The target is a prophage protein, given here with the binder that served as the starting design.

Target sequence: MYVKGKTVVNQLNFLASEKVTSFTQTVDNTNYNVQTDDLGHKIIPAGTIYPTNDAKAIGVTYNEVDVTNGKQPVAVIQEGWVLGQRLPVAPSADAIKAMTAIHFKDIDALTAAQDGQV
Starting design: NEFYEYLAEDAAFALYFLDRGYLSEGQRRWKIRNLRRIADELEREARREGDEEAREVLREVAAMRRLVERLEAHVGDAAEIRRLVRRYLAQ

Computed backbone of the complex, before any changes:
């Protein structure tokens, strides 16, 4: 939660508003965005487009999850306002279109960044 | 200035993920481009304002631009990216 030297507020802080609707989903170590940390643990970062970064997307993960040992619960934000440039991976155009209840407050800047993602 | 604070938070997120060391090369390139865009926006606003806070912002922008150049030169080397980011954050 704390980003570099500041306690505040920002909890979290790819959210543009605290008003979100989230639901618990399941994720495991076959997820497309699994990363391996320094200790060899399999991690799905907070802010991951769920379940995939394409037309099947339903939301954005709220919390980081260690899936080294398999299936784990994760909170997925399915309605709310998000700062897409603060996510670990750029949401694809198909994912943005599919997530009709997720609003990217920074959509103009986010679209420009996607041109370079490929 | 709320605009400066917003962009500083954007930059903090880019640096946070670069420091984690688990981004792919494409994700690192994206975060580095985010930092460059943030530096451009900060500079543009600071030059419009021209006050004492703006001079401090311009010094931060200069440091951020030097970081971006180094990150771009080492984008294929996640460990070097992480080391460069950690050095920048420690200053």

No laboratory test stands behind what follows: the structures, and every effect on binding, are a model's predictions.

The first design carried L89V, in helix 4 of the binder, where Leu89 rested against the target's Lys4. The predicted effect was neutral, and the starting design remained the running best. Val89 touched the target's Thr7 instead of Lys4, while the binder's Met64 gained a contact with the target's Val3. One small greasy contact had probably replaced another.

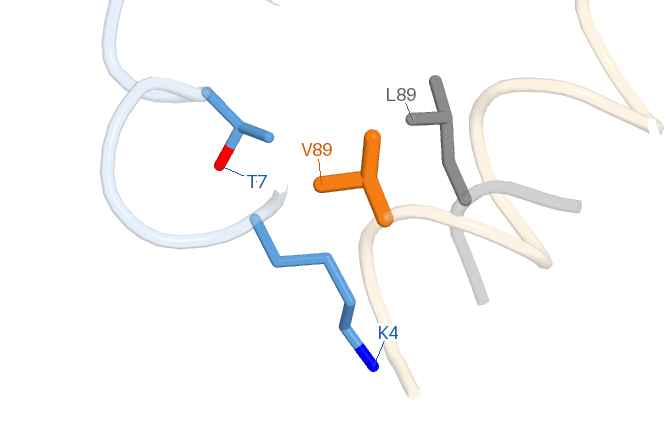
Close-up of L89V near the target's Lys4 and Thr7, with the old side chain in gray, the new one in orange and the target's residues in blue. Only one of the repeated predictions is pictured each time, with dashes for its possible hydrogen bonds; some don't hold up in repeat predictions, and the text doesn't count them.

The next design combined Y22F + Q27N + I81Q. Tyr22, in the loop after helix 1, lay against the target's Gln35 and Pro45; Gln27, in helix 2, touched Val89 of the target; Ile81, in helix 4, had no lasting contact with it. This design was predicted to bind better, and all three substitutions were carried forward. Phe22 kept Gln35 but lost Pro45, Asn27 stayed on Val89, and Gln81 still touched nothing steadily. The contacts do not explain the gain, and no single substitution can be credited.

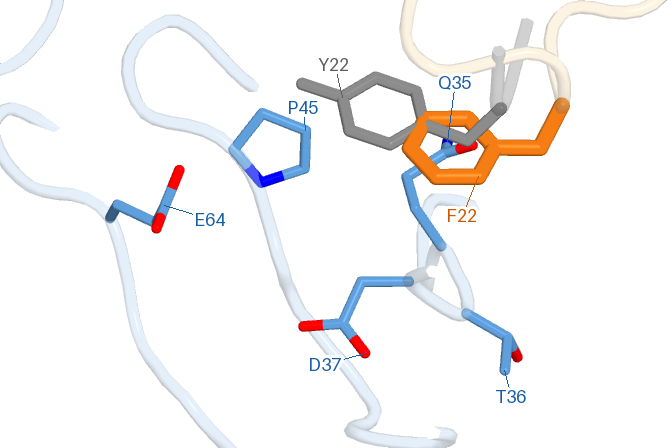
Close-up of Y22F, with the target's Gln35, Thr36, Asp37, Pro45 and Glu64.

E9Q + Q91D came next. Glu9, in helix 1, formed a salt bridge with the target's Arg86, and Gln91, at the binder's C-terminal end, used its backbone to hydrogen-bond the target's Lys4. The modelled interaction was essentially unchanged, so the running best stood. Gln9 exchanged the salt bridge for a hydrogen bond and packing against Arg86, while Asp91 kept only a marginal contact with Lys4. Glutamine is close to glutamate in size and still polar, which may be why so little changed.

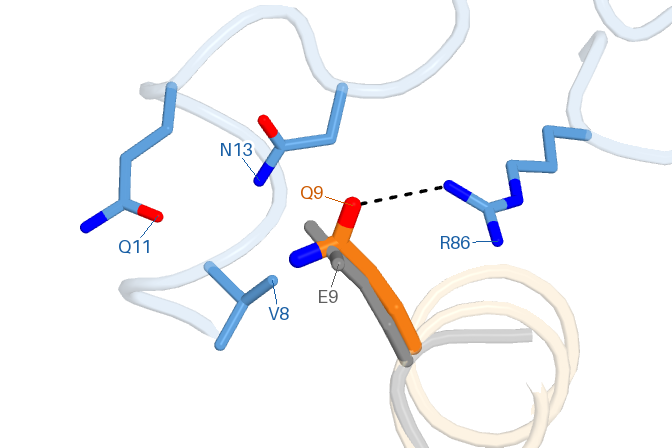
Close-up of E9Q, with the target's Val8, Gln11, Asn13 and Arg86.

Another design tested A11M + R20F + R33E. In helix 1, Ala11 had no steady partner and Arg20 made a salt bridge with the target's Glu64; in helix 2, Arg33 only grazed Ala113 of the target. The substitutions were expected to reduce affinity, and none was kept. Met11 brushed the target's Val3, Phe20 lay on its Gln35, and Glu33 lost its slight contact. Replacing Arg20 gave up a pairing of opposite charges, a plausible cost, although the three changes cannot be separated.

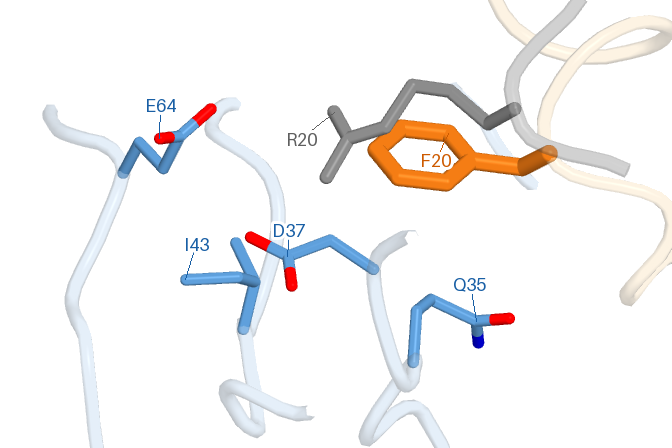
Close-up of R20F, with the target's Gln35, Asp37, Ile43 and Glu64.

K31R + E53K changed two charged residues. Lys31, in helix 2, used its side chain to hydrogen-bond the backbone of the target's Gln85 and Leu87, while Glu53, in helix 3, lightly touched Tyr2. The predicted effect was negative, and the running best was retained. Arg31 kept both hydrogen bonds and added one to the backbone of Pro88, but the binder's Asn27 and Trp30 lost their contacts with the target's Val89. Lys53 merely skimmed Met1. The bulkier arginine may have disturbed its neighbors, though E53K could also have contributed.

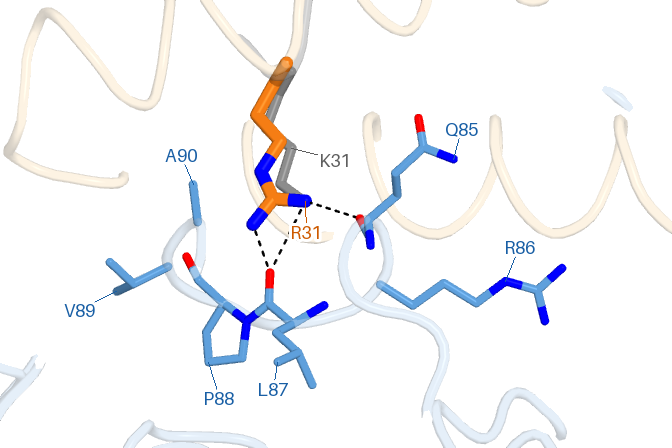
Close-up of K31R, with the target's Gln85, Arg86, Leu87, Pro88, Val89 and Ala90.

The design with Y6F + E53N + E60D altered helices 1 and 3. Tyr6 rested on the target's Leu83, and its backbone hydrogen-bonded Arg86. Glu53 had its light contact with Tyr2, and Glu60 hydrogen-bonded the backbone of Met1 and Tyr2 while touching both residues. Predicted binding was about level with the running best, which was left as it was. Phe6 kept both of its predecessor's contacts, as might be expected when the hydrogen bond comes from the backbone rather than the lost hydroxyl. Asn53 had no lasting contact, and Asp60 retained only a faint one with Met1.

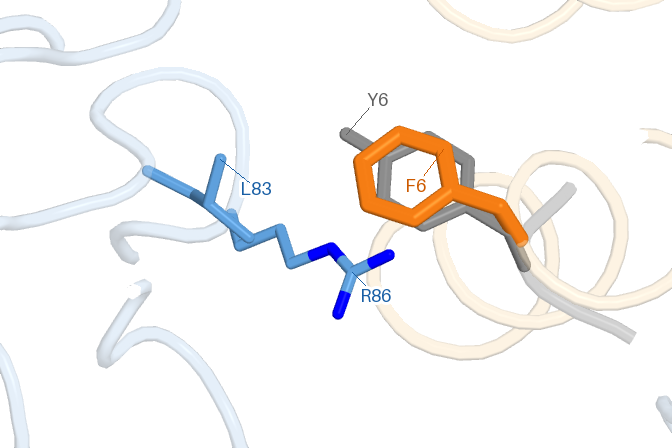
Close-up of Y6F, with the target's Leu83 and Arg86.

E5L + N27H followed. Glu5, in helix 1, was at the edge of contact with the target's Tyr2, and Asn27 lay against Val89. The modelled interaction became weaker, so neither substitution was adopted. Leu5 had no steady contact, His27 still met Val89, and Gln91 lost its backbone hydrogen bond to the target's Lys4. These modest shifts do not clearly account for the result.

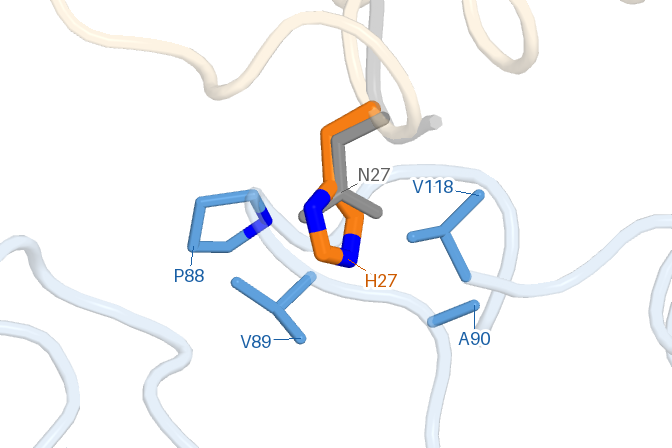
Close-up of N27H, with the target's Pro88, Val89, Ala90 and Val118.

In D10M + F22Y + M64L, the first residue, Asp10 of helix 1, formed a salt bridge with the target's Arg86. Phe22 touched Gln35, and Met64, in helix 3, had a slight contact with Met1. This design was predicted to bind worse, and the running best was unchanged. Met10 packed against Gln85 and Arg86, Tyr22 reached Gln35 and Pro45 and hydrogen-bonded Glu64, and Leu64 met Val3. The binder's Ala8 and Leu23 also gained contacts, with the target's Tyr2 and Pro88, but the backbone hydrogen bond from Tyr6 to Arg86 disappeared. Methionine cannot replace aspartate's charge, one possible cost among three joined changes.

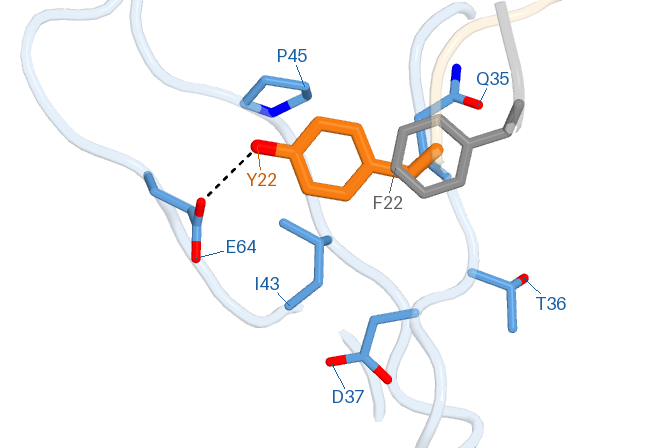
Close-up of F22Y, with the target's Gln35, Thr36, Asp37, Ile43, Pro45 and Glu64.

K31H was tried alone, replacing the lysine whose side chain hydrogen-bonded the backbone of the target's Gln85 and Leu87. Affinity was expected to fall, and Lys31 stayed. His31 made a single such bond, to the backbone of Pro88. Histidine is shorter than lysine, so it probably could not serve the same two partners.

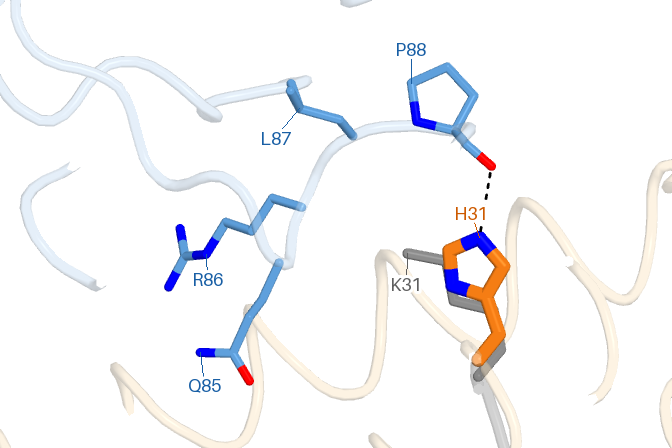
Close-up of K31H, with the target's Gln85, Arg86, Leu87 and Pro88.

A11P + F22W paired a helix 1 residue that had no lasting target contact with the loop residue resting on the target's Gln35. The predicted effect was negative, and both were dropped. Pro11 touched Tyr2, and Trp22 spread over Gln35, Ile43 and Pro45, with Leu23 gaining Pro88. Yet the whole binding pose shifted, and Tyr6, Asp10 and Arg20 lost their polar links to the target. Proline often disrupts helices, which may have contributed, but this design cannot separate its effect from tryptophan's.

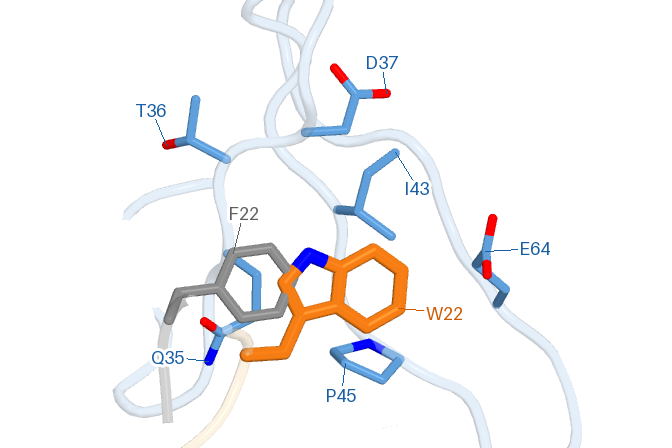
Close-up of F22W, tried with A11P, showing the target's Gln35, Thr36, Asp37, Ile43, Pro45 and Glu64.

D10T, another single substitution, replaced the aspartate that formed a salt bridge with the target's Arg86. It was predicted to bind better, and Thr10 entered the running best. The new residue hydrogen-bonded Arg86 and packed against both Arg86 and Gln85, although Gln91 lost its backbone hydrogen bond to Lys4. Threonine is uncharged but still polar, so it may have kept a link to Arg86 without the cost of burying a charge.

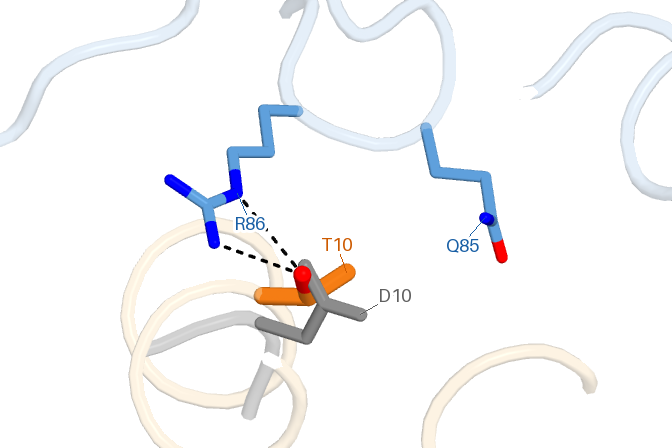
Close-up of D10T, with the target's Gln85 and Arg86.

A12Y + F22W was built on that design. Ala12, in helix 1, made slight contacts with the target's Thr7 and Leu12, and Phe22 lay on Gln35. The modelled interaction grew stronger, and both substitutions were carried forward. Tyr12 had only marginal contacts, with Val3 and Thr7, whereas Trp22 covered Gln35, Ile43, Pro45 and Glu64. Leu23 gained Pro88, while Phe17 lost Leu87 and Arg20 lost its salt bridge with Glu64. Tryptophan's larger aromatic surface is a likely contributor, though this pair alone does not isolate it.

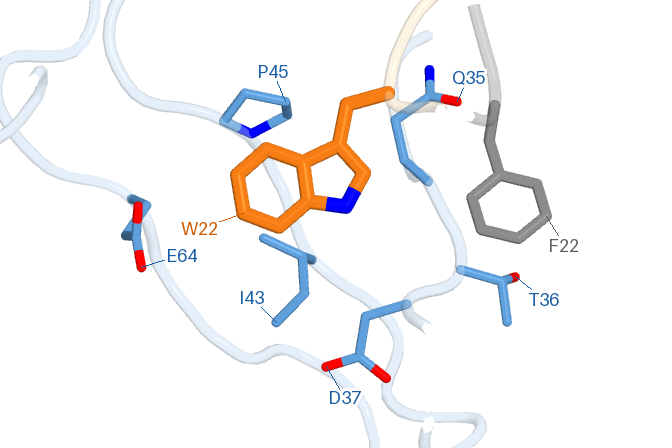
Close-up of F22W, tried with A12Y, the old binder laid onto the new pose beside the target's Gln35, Thr36, Asp37, Ile43, Pro45 and Glu64.

F17Y + W22F changed two aromatic residues together. Phe17, in helix 1, rested on the target's Pro88, and Trp22 held its four contacts in the loop. Predicted binding was far worse, leaving the running best in place. Tyr17 touched Leu87 and Pro88, but Phe22 reached only Gln35 and Pro88, and Leu23 lost Pro88. The smaller ring at position 22 is a plausible cause, but F17Y may also have mattered.

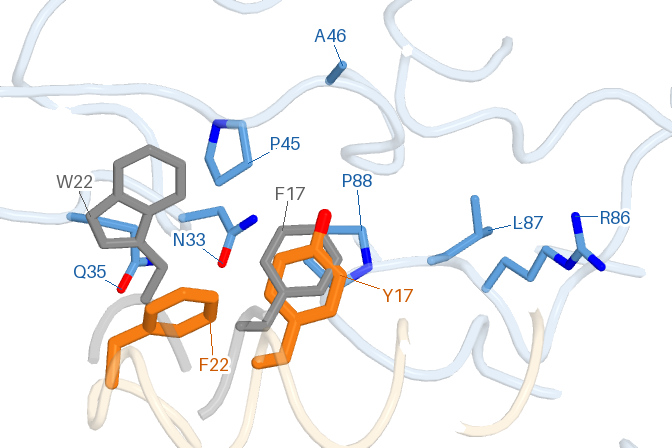
Close-up of F17Y and W22F, with the target's Asn33, Gln35, Pro45, Ala46, Arg86, Leu87 and Pro88.

W22F was then tested by itself, against the same four contacts of Trp22 with Gln35, Ile43, Pro45 and Glu64. A large loss of affinity was expected, and Trp22 was kept. Phe22 touched only Pro88. Arg20 regained its salt bridge with Glu64 and Phe17 regained Leu87, yet these did not make up the loss. In this background, then, the predicted benefit of tryptophan over phenylalanine is isolated, and its greater aromatic area probably explains it.

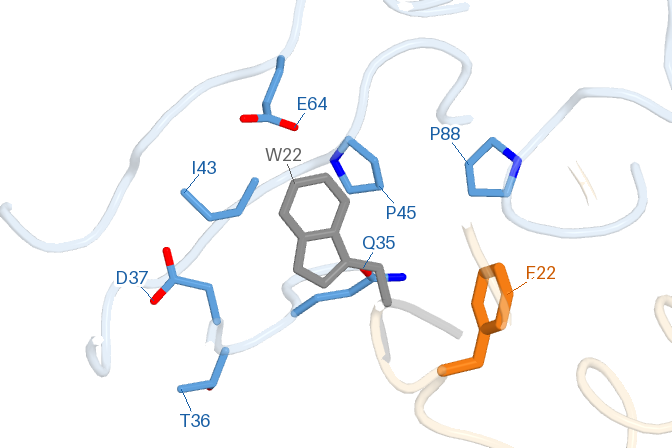
Close-up of W22F, with the target's Gln35, Thr36, Asp37, Ile43, Pro45, Glu64 and Pro88.

L15F replaced a helix 1 leucine that had no steady contact with the target. The predicted effect was positive, and Phe15 joined the running best. It packed against the target's Val3, a sensible match between two nonpolar side chains. Nearby in sequence, Trp22 gained a side-chain hydrogen bond to the backbone of Thr36 but lost its contact with Glu64, and Leu23 gained a backbone hydrogen bond to Gln35.

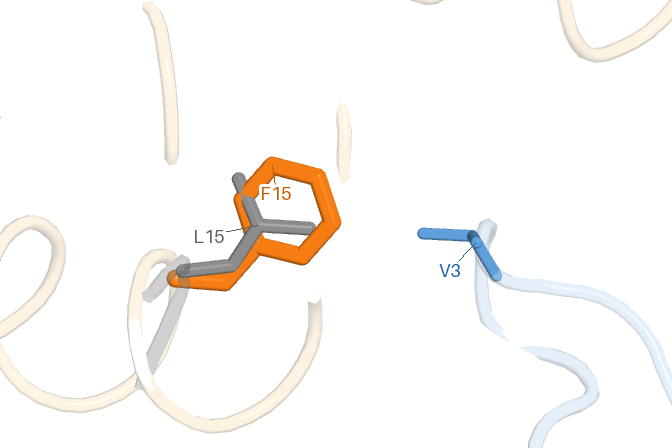
Close-up of L15F, with the target's Val3.

R37Y removed a helix 2 arginine that hydrogen-bonded the target's Gln85. The design was predicted to bind about as well as the running best, which kept its arginine. Tyr37 packed against Gln85, Ala109 and Ala112. Its aromatic contacts probably offset the lost hydrogen bond.

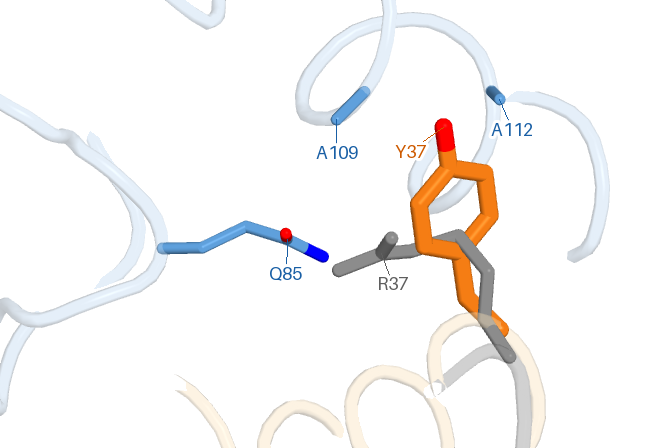
Close-up of R37Y, with the target's Gln85, Ala109 and Ala112.

E9Q + F17M + R82Q altered three residues that each touched the target: Glu9 by a salt bridge with Arg86, Phe17 by packing on Pro45 and Pro88, and Arg82, in helix 4, by a salt bridge with Asp38. The modelled interaction became much weaker, and all three were rejected. Gln9 and Gln82 kept only faint contacts, and Met17 held Pro88 but not Pro45. Tyr16, Trp22 and Leu23 also lost hydrogen bonds to the target. Losing two charge pairs and an aromatic ring could each have hurt, and their shares cannot be divided.

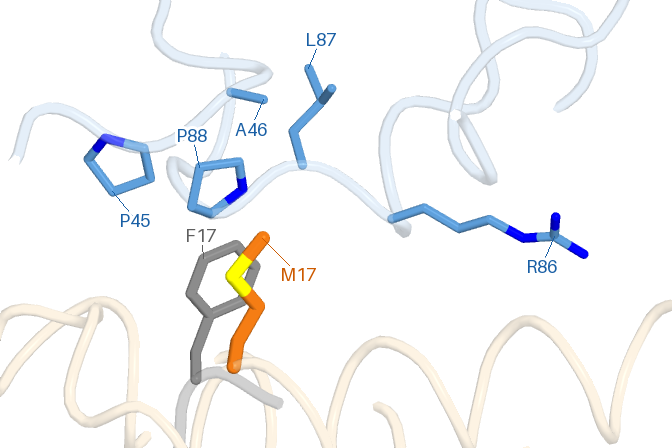
Close-up of F17M, with the target's Pro45, Ala46, Arg86, Leu87 and Pro88.

N34K + E53D joined changes in helices 2 and 3. Asn34 was at the fringe of contact with the target's Gln85, and Glu53 now hydrogen-bonded Tyr2. Binding was predicted to be far worse, and the running best stood. Lys34 hydrogen-bonded and packed against Gln85, but Asp53 lost its hold on the target. Thr10 also lost its packing on Arg86, and the hydrogen bonds of Trp22 to Thr36 and Leu23 to Gln35 vanished. Aspartate's shorter side chain may explain the loss at Tyr2, but not necessarily the whole decline.

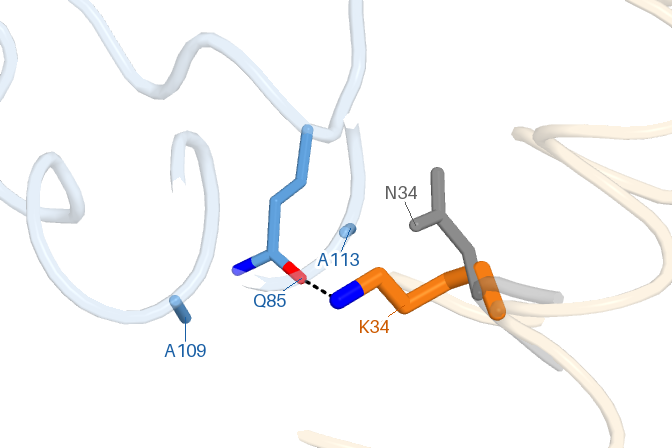
Close-up of N34K, with the target's Gln85, Ala109 and Ala113.

The best design overall was therefore the one completed by L15F. It carries D10T, A12Y, L15F, Y22W, Q27N and I81Q relative to the start, and is predicted to bind far better than the starting design.

Final design: NEFYEYLAETAYFAFYFLDRGWLSEGNRRWKIRNLRRIADELEREARREGDEEAREVLREVAAMRRLVERLEAHVGDAAEQRRLVRRYLAQ

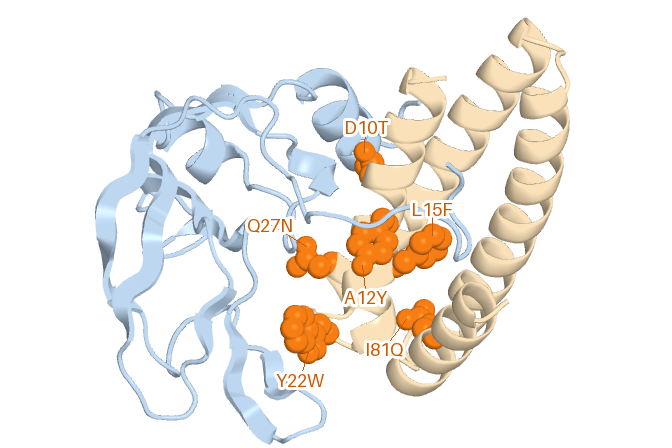
The whole final complex, with the target in pale blue, the binder in pale orange and the side chains that differ from the start as orange spheres.

For this target, the predictions favor a broad aromatic residue at binder position 22, set against the target's Gln35, Ile43 and Pro45. Tryptophan has the clearest support, since going back to phenylalanine alone was costly. Its earlier failure beside A11P warns that the surrounding pose matters. Phenylalanine at position 15 is favored against Val3, and Phe17 lies against Pro45 and Pro88, though its replacements were tested only in combinations.

Around the target's Arg86, the predictions favor a small polar threonine at position 10, with Glu9 nearby; glutamine at position 9 was neutral in one pair and part of a much weaker trio. Position 31 wants lysine, whose side chain reaches the backbone of Gln85 and Leu87. Histidine did worse alone, and arginine did worse alongside E53K. Position 37 tolerates either arginine or tyrosine against Gln85.

At the edges, Arg82 and Arg86 of the binder pair with the target's Asp38, and Glu53 reaches Tyr2, but their importance is less certain: Arg86 was never varied, and the others changed only in company. The predictions advise against shrinking the aromatic at position 22 or replacing Lys31. They also urge caution with proline in helix 1 and with changing several contact residues at once. A new contact is no guarantee of a gain: N34K added one to Gln85 in a design that was predicted to bind far worse.